Edits to a minibinder against ester cyclase

Target, ester cyclase: MDTIEKNKQTVIAFIQAMFTQGDLSAADTYLAADFVDHDPPLGFGGRDGLRDAAATFRVAFPDWHSDLMFLVAENDLVVEQFVASGTHQGEVMGVPGDGRTVTLPGINIFRLRDGRIVERWGRLDELGLLRQLGLVPTPVEA

Starting binder: SDEERLARTLEYIADPENVERMSDQERQMAIKVARYAAEGTDDPGLRALAARAYEVAVEVHERRQQ

The predicted pose of the binder on its target:
């Protein structure tokens, strides 16, 4: 398996383990010690930050999972377009879960070195997620 | 209701004891929530509460960054 294909499989395995299966050890397995997150989702950044985000999301959404839509790669970069989803059952910022389903579409760009993820850029619909949860105002048209 | 959930969240963040107990990453999320609420609501009461929540979250976060 060439390097590009190995990198694709690493990203797939990381996302599946971390954000669908809730295996927080995946941060140590797949992320380099010097991992840098250039676009921390909702303020959760770095290797410890991604671990904390996965754990926090799993408490709020025990069924959280990420569905891969597209995966492309070139050189040392892998781009993953996904839709994640879950059911709000655990408390978030003082608000208990009410059983609503939420989705989080996004794009991750990962750079790999020596079989480990060393960098991330991301564009996630964070505001949309917060609006679905009722944690920020929804625009109102009269 | 979503309006009740928003007010409850902002009241939670406006309490510095709650923000002190958050992780660094959770405080950054609280700052974003408060900012989005302050920018996105027309209700003067909720806007004032969001501004208070923002001040609390930023102050605690910055103090801990040293």
């Amino acid at each position: 398996m060439d390097t590009i294909e190995k990198n694709k499989q690493t990203v797939i395995a990381f996302i599946q383990a971390m954000f669908t299966q809730g295996d927080l050890s995946a941060a140590d397995t797949y992320l380099a010690a010097d991992f840098v997150d250039h676009d921390p989702p909702l303020g959760f950044g770095g290797r410890d930050g991604l671990r904390d985000a996965a754990a926090t999301f799993r408490v709020a959404f025990p069924d959280w999972h990420s569905d891969l839509m597209f995966l492309v790669a070139e050189n040392d970069l892998v781009v993953e377009q996904f839709v994640a989803s879950g059911t709000h059952q655990g408390e978030v910022m003082g608000v208990p879960g009410d059983g609503r389903t939420v989705t989080l579409p996004g794009i991750n760009i990962f750079r790999l070195r020596d079989g480990r993820i060393v960098e991330r850029w991301g564009r996630l619909d964070e505001l949309g997620l917060l609006r679905q949860l009722g944690l920020v105002p929804t625009p109102v048209e009269a | 209701s979503d309006e009740e959930r928003l007010a409850r969240t902002l009241e939670y963040i406006a309490d510095p004891e709650n923000v002190e107990r958050m992780s660094d990453q959770e405080r950054q999320m609280a700052i974003k929530v408060a900012r989005y609420a302050a920018e996105g609501t027309d209700d003067p009461g909720l806007r004032a509460l969001a501004a208070r929540a923002y001040e609390v979250a930023v102050e605690v976060h910055e103090r801990r960054q040293q």

All structures and effects described here were computed, and none was measured by experiment.

The first trial made the edit Thr9Lys in the binder's first helix, where the threonine rested against target Met93 and Leu135. The prediction was that it greatly weakened binding, and the starting design remained the parent sequence. No reliable pose emerged for the variant. A long, charged lysine was probably hard to accommodate between these hydrophobic side chains.

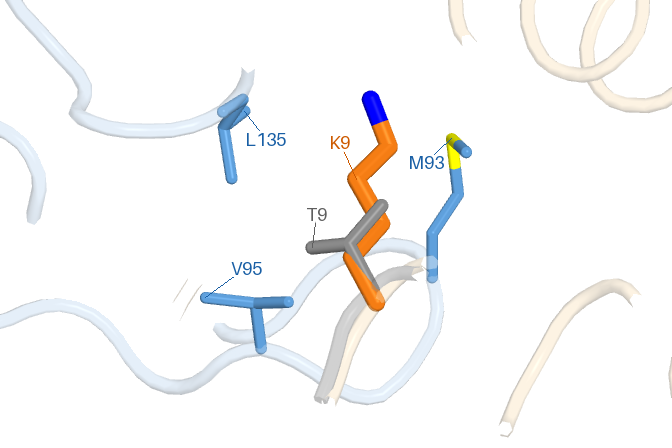
Thr9Lys near target Met93, Val95 and Leu135, with the old side chain gray, the new one orange and target residues blue. The close-ups each come from a single predicted structure, whose polar contacts are dashed; the text follows the consensus of the predictions, so the two can differ.

Leu6Ile changed a binder residue that lay against target Leu135, Val136 and Pro137 and shared a backbone hydrogen bond with Gly134. Predicted binding improved, and the edit entered the parent sequence. Isoleucine touched the same three residues, without the backbone bond in this model, while binder Tyr36 gained a hydrogen bond to target Glu126. The local contacts did not explain the gain.

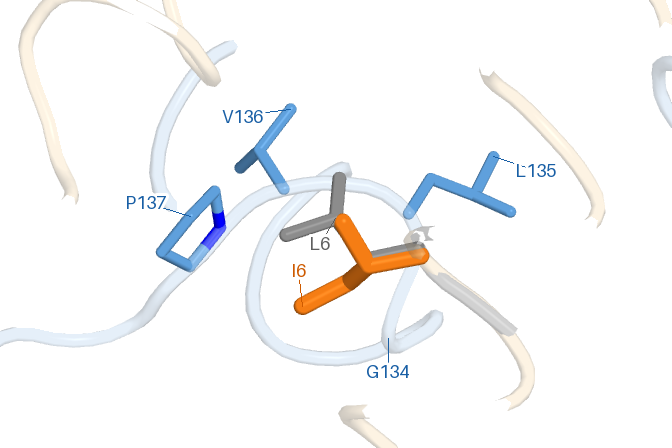
Leu6Ile beside target Gly134, Leu135, Val136 and Pro137.

Arg5Trp replaced a binder arginine that formed a salt bridge with target Asp98 and hydrogen bonds to His88 and the backbones of Pro96 and Leu133. It also lay against Val95 and the like-charged Arg100. Introducing tryptophan sharply lowered the predicted affinity, and the edit was dropped. The ring touched Val95, Pro96 and Gly134 but made none of the polar bonds, and binder Arg8 lost its hold on target Gly94 and Val95. The site probably needed arginine's charge and multiple hydrogen bond donors.

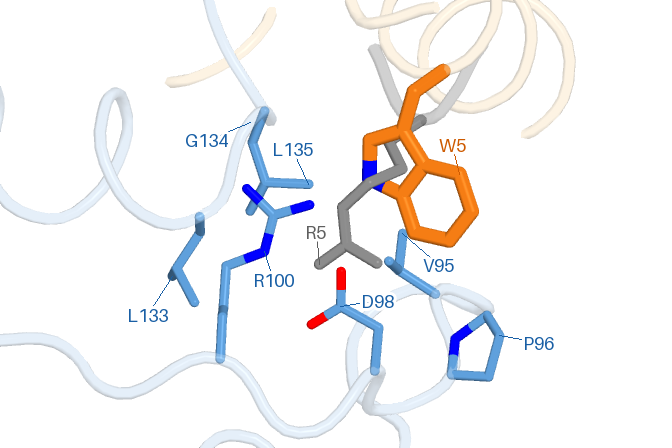
Arg5Trp among target Val95, Pro96, Asp98, Arg100 and Leu133.

Ile6Ala shortened the binder side chain lying along target Leu135, Val136 and Pro137. The models suggested that binding was essentially unchanged, and Ile6 stayed. Alanine lost Leu135, still reached the other two and made the backbone bond to Gly134. A large side chain appeared unnecessary here.

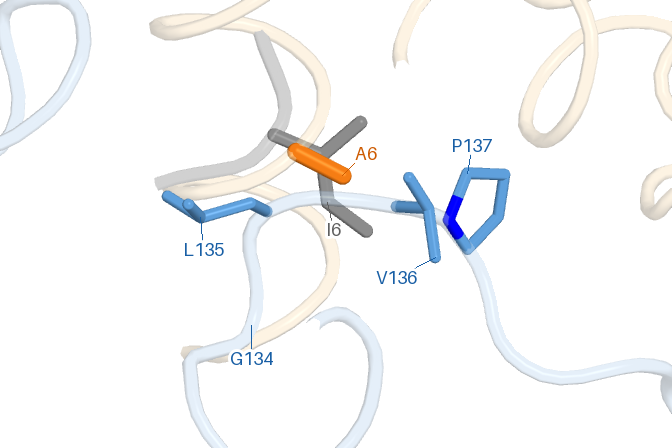
Ile6Ala beside target Gly134, Leu135, Val136 and Pro137.

Thr9Ser removed a methyl group from the binder residue in contact with target Met93 and Leu135. Computed binding improved, and serine was carried forward. It only grazed Met93, Val95 and Leu135, and binder Ala37 lost contact with target Pro137. Together with the lysine result, this suggested a tight spot where a smaller residue let the helix settle more comfortably.

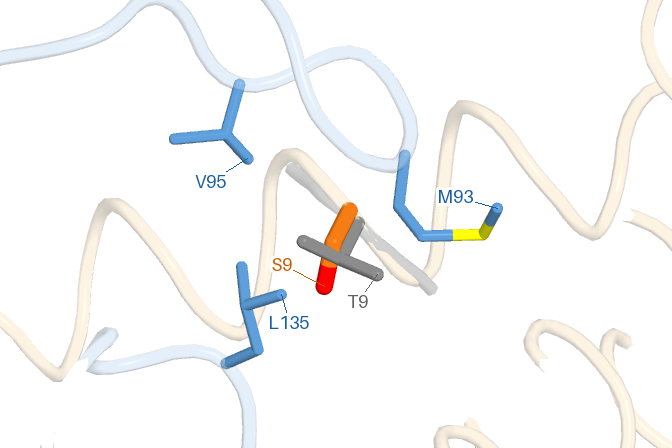
Thr9Ser near target Met93, Val95 and Leu135.

Glu26Asp shortened an acidic residue in the binder's third helix that had only faint contact with target Phe44, Thr56 and Met93. Introducing aspartate lowered the predicted affinity, so Glu26 was retained. The new side chain sat against Met93. It may have held its charge too near that nonpolar residue, and aspartate is also less favorable in helices than glutamate.

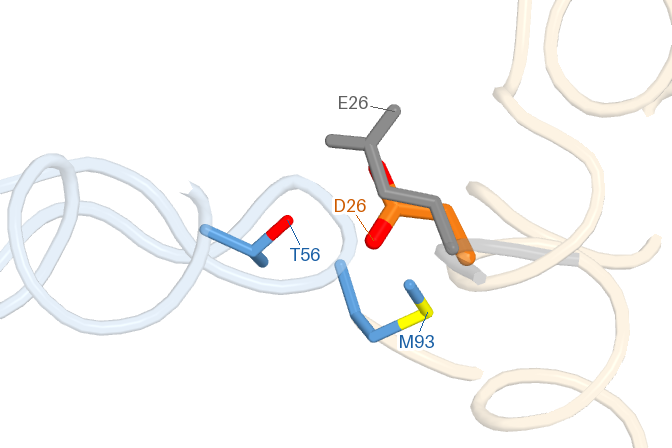
Glu26Asp near target Thr56 and Met93.

Tyr12Phe took the hydroxyl off a first-helix ring that covered target Met93 and Gly94. The prediction was that binding stayed about the same, and the parent sequence kept tyrosine. Phenylalanine made both contacts, which suggested that the ring did the work and the hydroxyl added little.

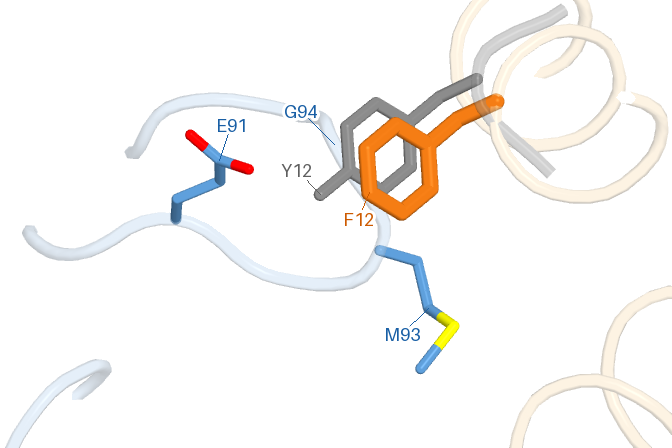
Tyr12Phe beside target Glu91, Met93 and Gly94.

Gln28Arg altered a third-helix residue that touched target Gly43 and hydrogen bonded to its backbone. Modelled binding held steady, and the edit was not adopted. Arginine kept the contact without the hydrogen bond, so that bond was probably of little value.

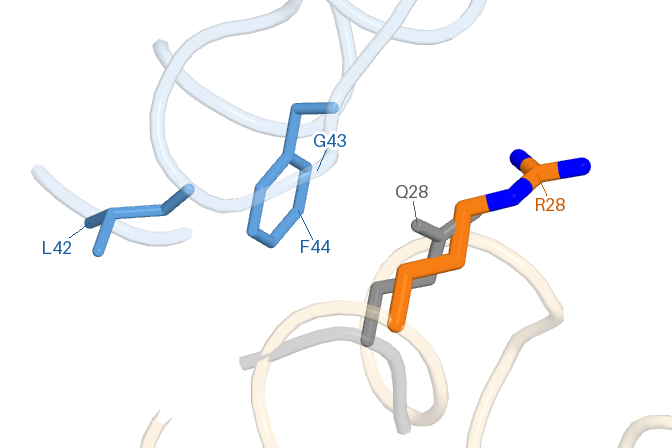
Gln28Arg beside target Leu42, Gly43 and Phe44.

Ser9Ala removed the hydroxyl from the binder residue that brushed target Met93, Val95 and Leu135. Introducing alanine left the predicted affinity about level, and Ser9 stayed. Alanine made the same light contacts. Small size, more than hydrogen bonding, seemed to be what this position needed.

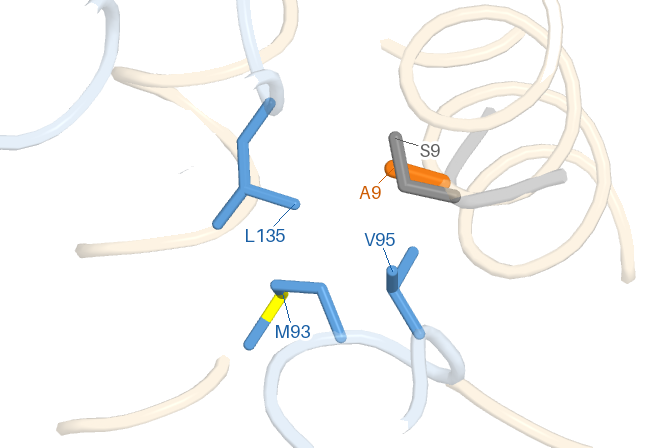
Ser9Ala near target Met93, Val95 and Leu135.

Tyr36Asn replaced a third-helix ring that lay on target Leu127, Leu130 and Val136 and hydrogen bonded to Glu126. The models indicated that it weakened binding considerably, and it was discarded. Asparagine reached Leu127 and Val136 but lost Leu130 and the hydrogen bond. Along the same helix, binder Gln25, Gln28 and Lys32 lost contacts with the target's Leu42 to Phe44 loop, although a few contacts formed elsewhere. A small polar residue probably could not cover the hydrophobic patch or steady the helix as the ring had.

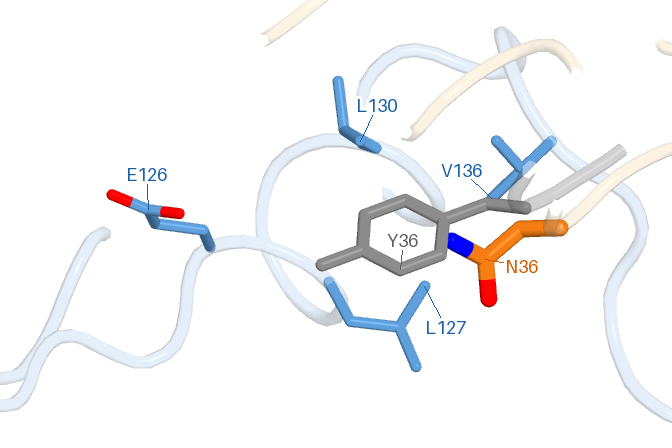
Tyr36Asn against target Glu126, Leu127, Leu130 and Val136.

Arg8Gln removed a charge from the binder residue that hydrogen bonded to the backbone of target Gly94 and touched Val95 and Pro96. Predicted binding was little changed, and Arg8 remained. Glutamine preserved the hydrogen bond and the Val95 contact. A neutral donor appeared sufficient for this backbone partner.

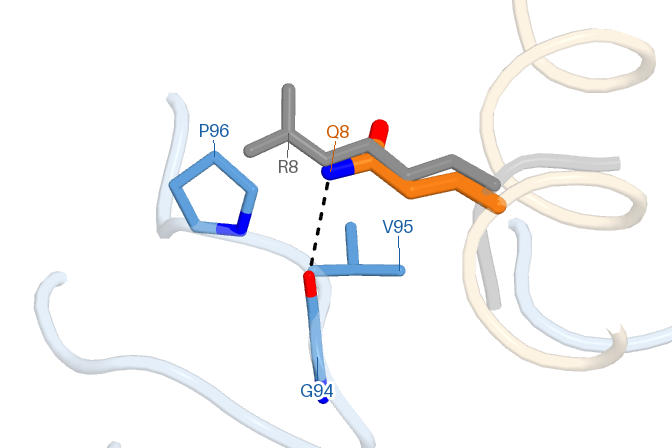
Arg8Gln beside target Gly94, Val95 and Pro96.

Ala30Trp enlarged a third-helix residue that sat against target Met93. Introducing tryptophan cut the predicted affinity steeply, and the parent sequence kept alanine. The ring still touched Met93, but binder Ile13 and Met22 no longer did, and Gln28 lost target Gly43. The added bulk probably displaced the binder from its close fit around the methionine.

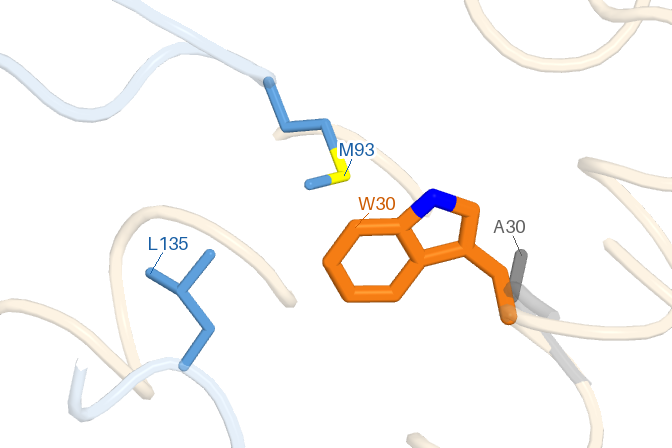
Ala30Trp near target Met93 and Leu135, with the old binder laid onto the new pose.

Val33Ile added a carbon to the binder residue resting on target Leu130. The prediction was that binding stayed much as before, and Val33 was kept. Isoleucine reached Met93 and Val136 as well as Leu130. There seemed to be room for slightly more hydrophobic bulk, though the extra contacts brought no clear benefit.

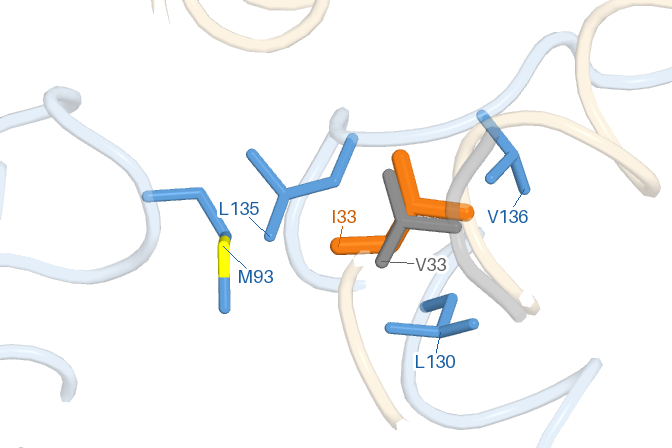
Val33Ile among target Met93, Leu130, Leu135 and Val136.

Gln25Gly removed a side chain that leaned on target Phe44 near the start of the binder's third helix. Computed binding improved, and glycine joined the parent sequence. It made only slight contact with Leu42, Phe44 and Asp52. Those contacts did not account for the gain, but losing the side chain may have let this end of the helix approach the target more closely.

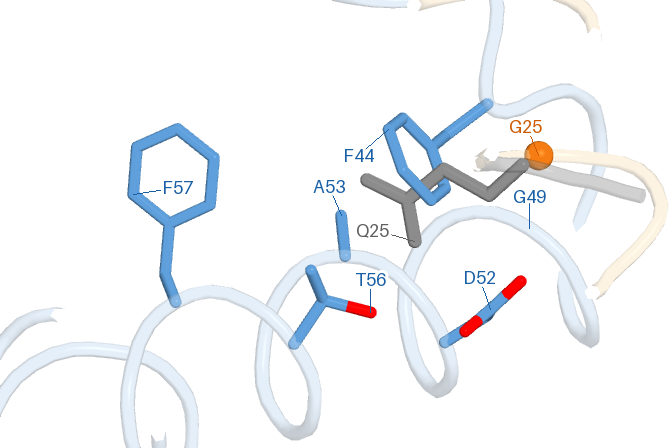
Gln25Gly near target Phe44, Gly49, Asp52 and Thr56.

Asp2Ala removed an acid near the binder's N-terminus that formed a salt bridge with target Arg100 and touched Gly134. Introducing alanine kept the predicted affinity roughly where it was, and Asp2 stayed. Alanine had no consistent target contact. Binder Arg5 and Ile6 lost hydrogen bonds to the target backbone, while Ser9 gained one to the backbone of Met93. The salt bridge may have been worth little at the helix end, or the rearrangement may have offset its loss.

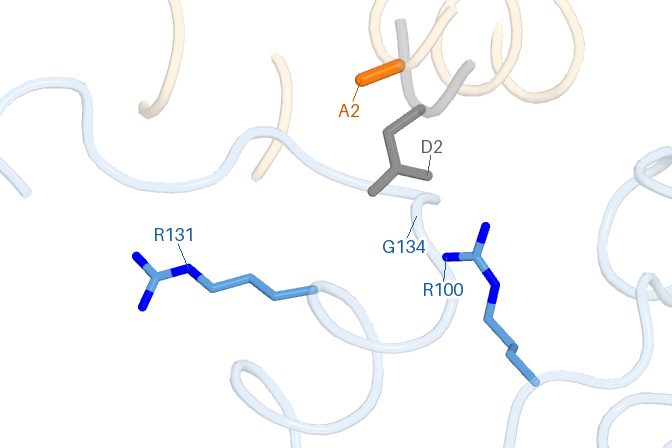
Asp2Ala near target Arg100, Arg131 and Gly134.

Ala37Pro changed a third-helix residue that lay just within reach of target Val136 and Pro137. The models suggested that it weakened binding, and it was dropped. The proline and binder Thr41 both met target Pro137, but binder Lys32 lost its salt bridge to Glu126 and Ala30 lost Met93. Proline lacks the amide hydrogen needed within a helix and probably distorted this one.

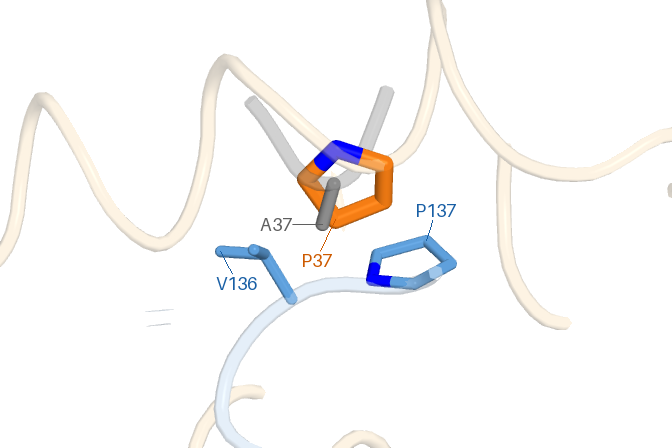
Ala37Pro beside target Val136 and Pro137.

Ile6Asn put a polar residue where the binder touched target Leu135, Val136 and Pro137 and, in the parent's model, shared a backbone hydrogen bond with Gly134. Predicted binding held, and Ile6 remained. Asparagine kept all these contacts. As with alanine, side-chain chemistry seemed to matter little, which left isoleucine's advantage over leucine unexplained.

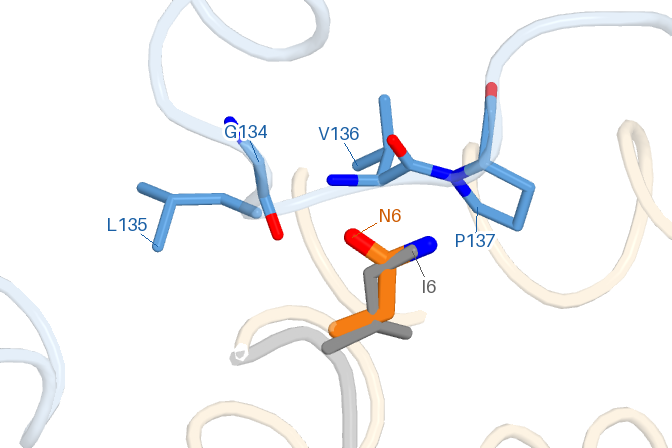
Ile6Asn beside target Gly134, Leu135, Val136 and Pro137.

The best design overall was Leu6Ile/Thr9Ser/Gln25Gly. It was predicted to bind far better than the starting design, and its interface was modelled with confidence.

Final binder: SDEERIARSLEYIADPENVERMSDGERQMAIKVARYAAEGTDDPGLRALAARAYEVAVEVHERRQQ

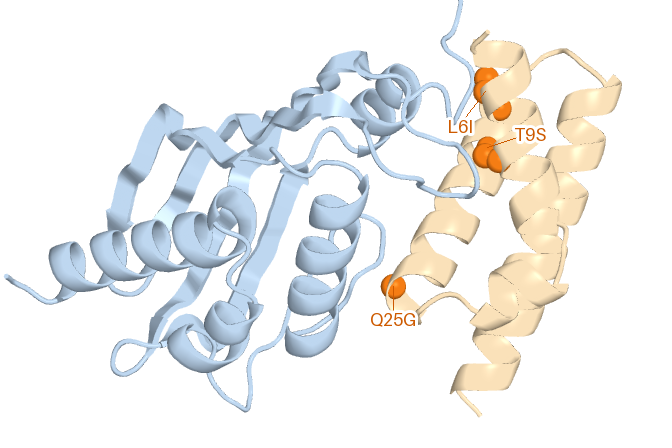
The whole final complex, with the target pale blue, the binder pale orange and side chains that differ from the start as orange spheres.

The predictions favored a binder anchored by arginine at position 5, bonding to target Asp98, His88 and nearby backbone, and by tyrosine at position 36, covering target Leu127, Leu130 and Val136. Between them, binder Tyr12, Ile13, Met22, Met29 and Ala30 gathered around target Met93, and Lys32 paired with target Glu126, although Ile13, Met22, Met29 and Lys32 were never edited. Either tyrosine or phenylalanine served at position 12, and valine or isoleucine at 33.

Elsewhere the models favored leaving room, with serine or alanine at binder position 9, glycine at 25 and alanine at 30. Positions 2, 8 and 28 tolerated the substitutions tried, and position 6 accepted isoleucine, alanine or asparagine. The predictions argued against a long charged residue at 9, tryptophan at 5 or 30, a small polar residue at 36, aspartate at 26 and proline at 37.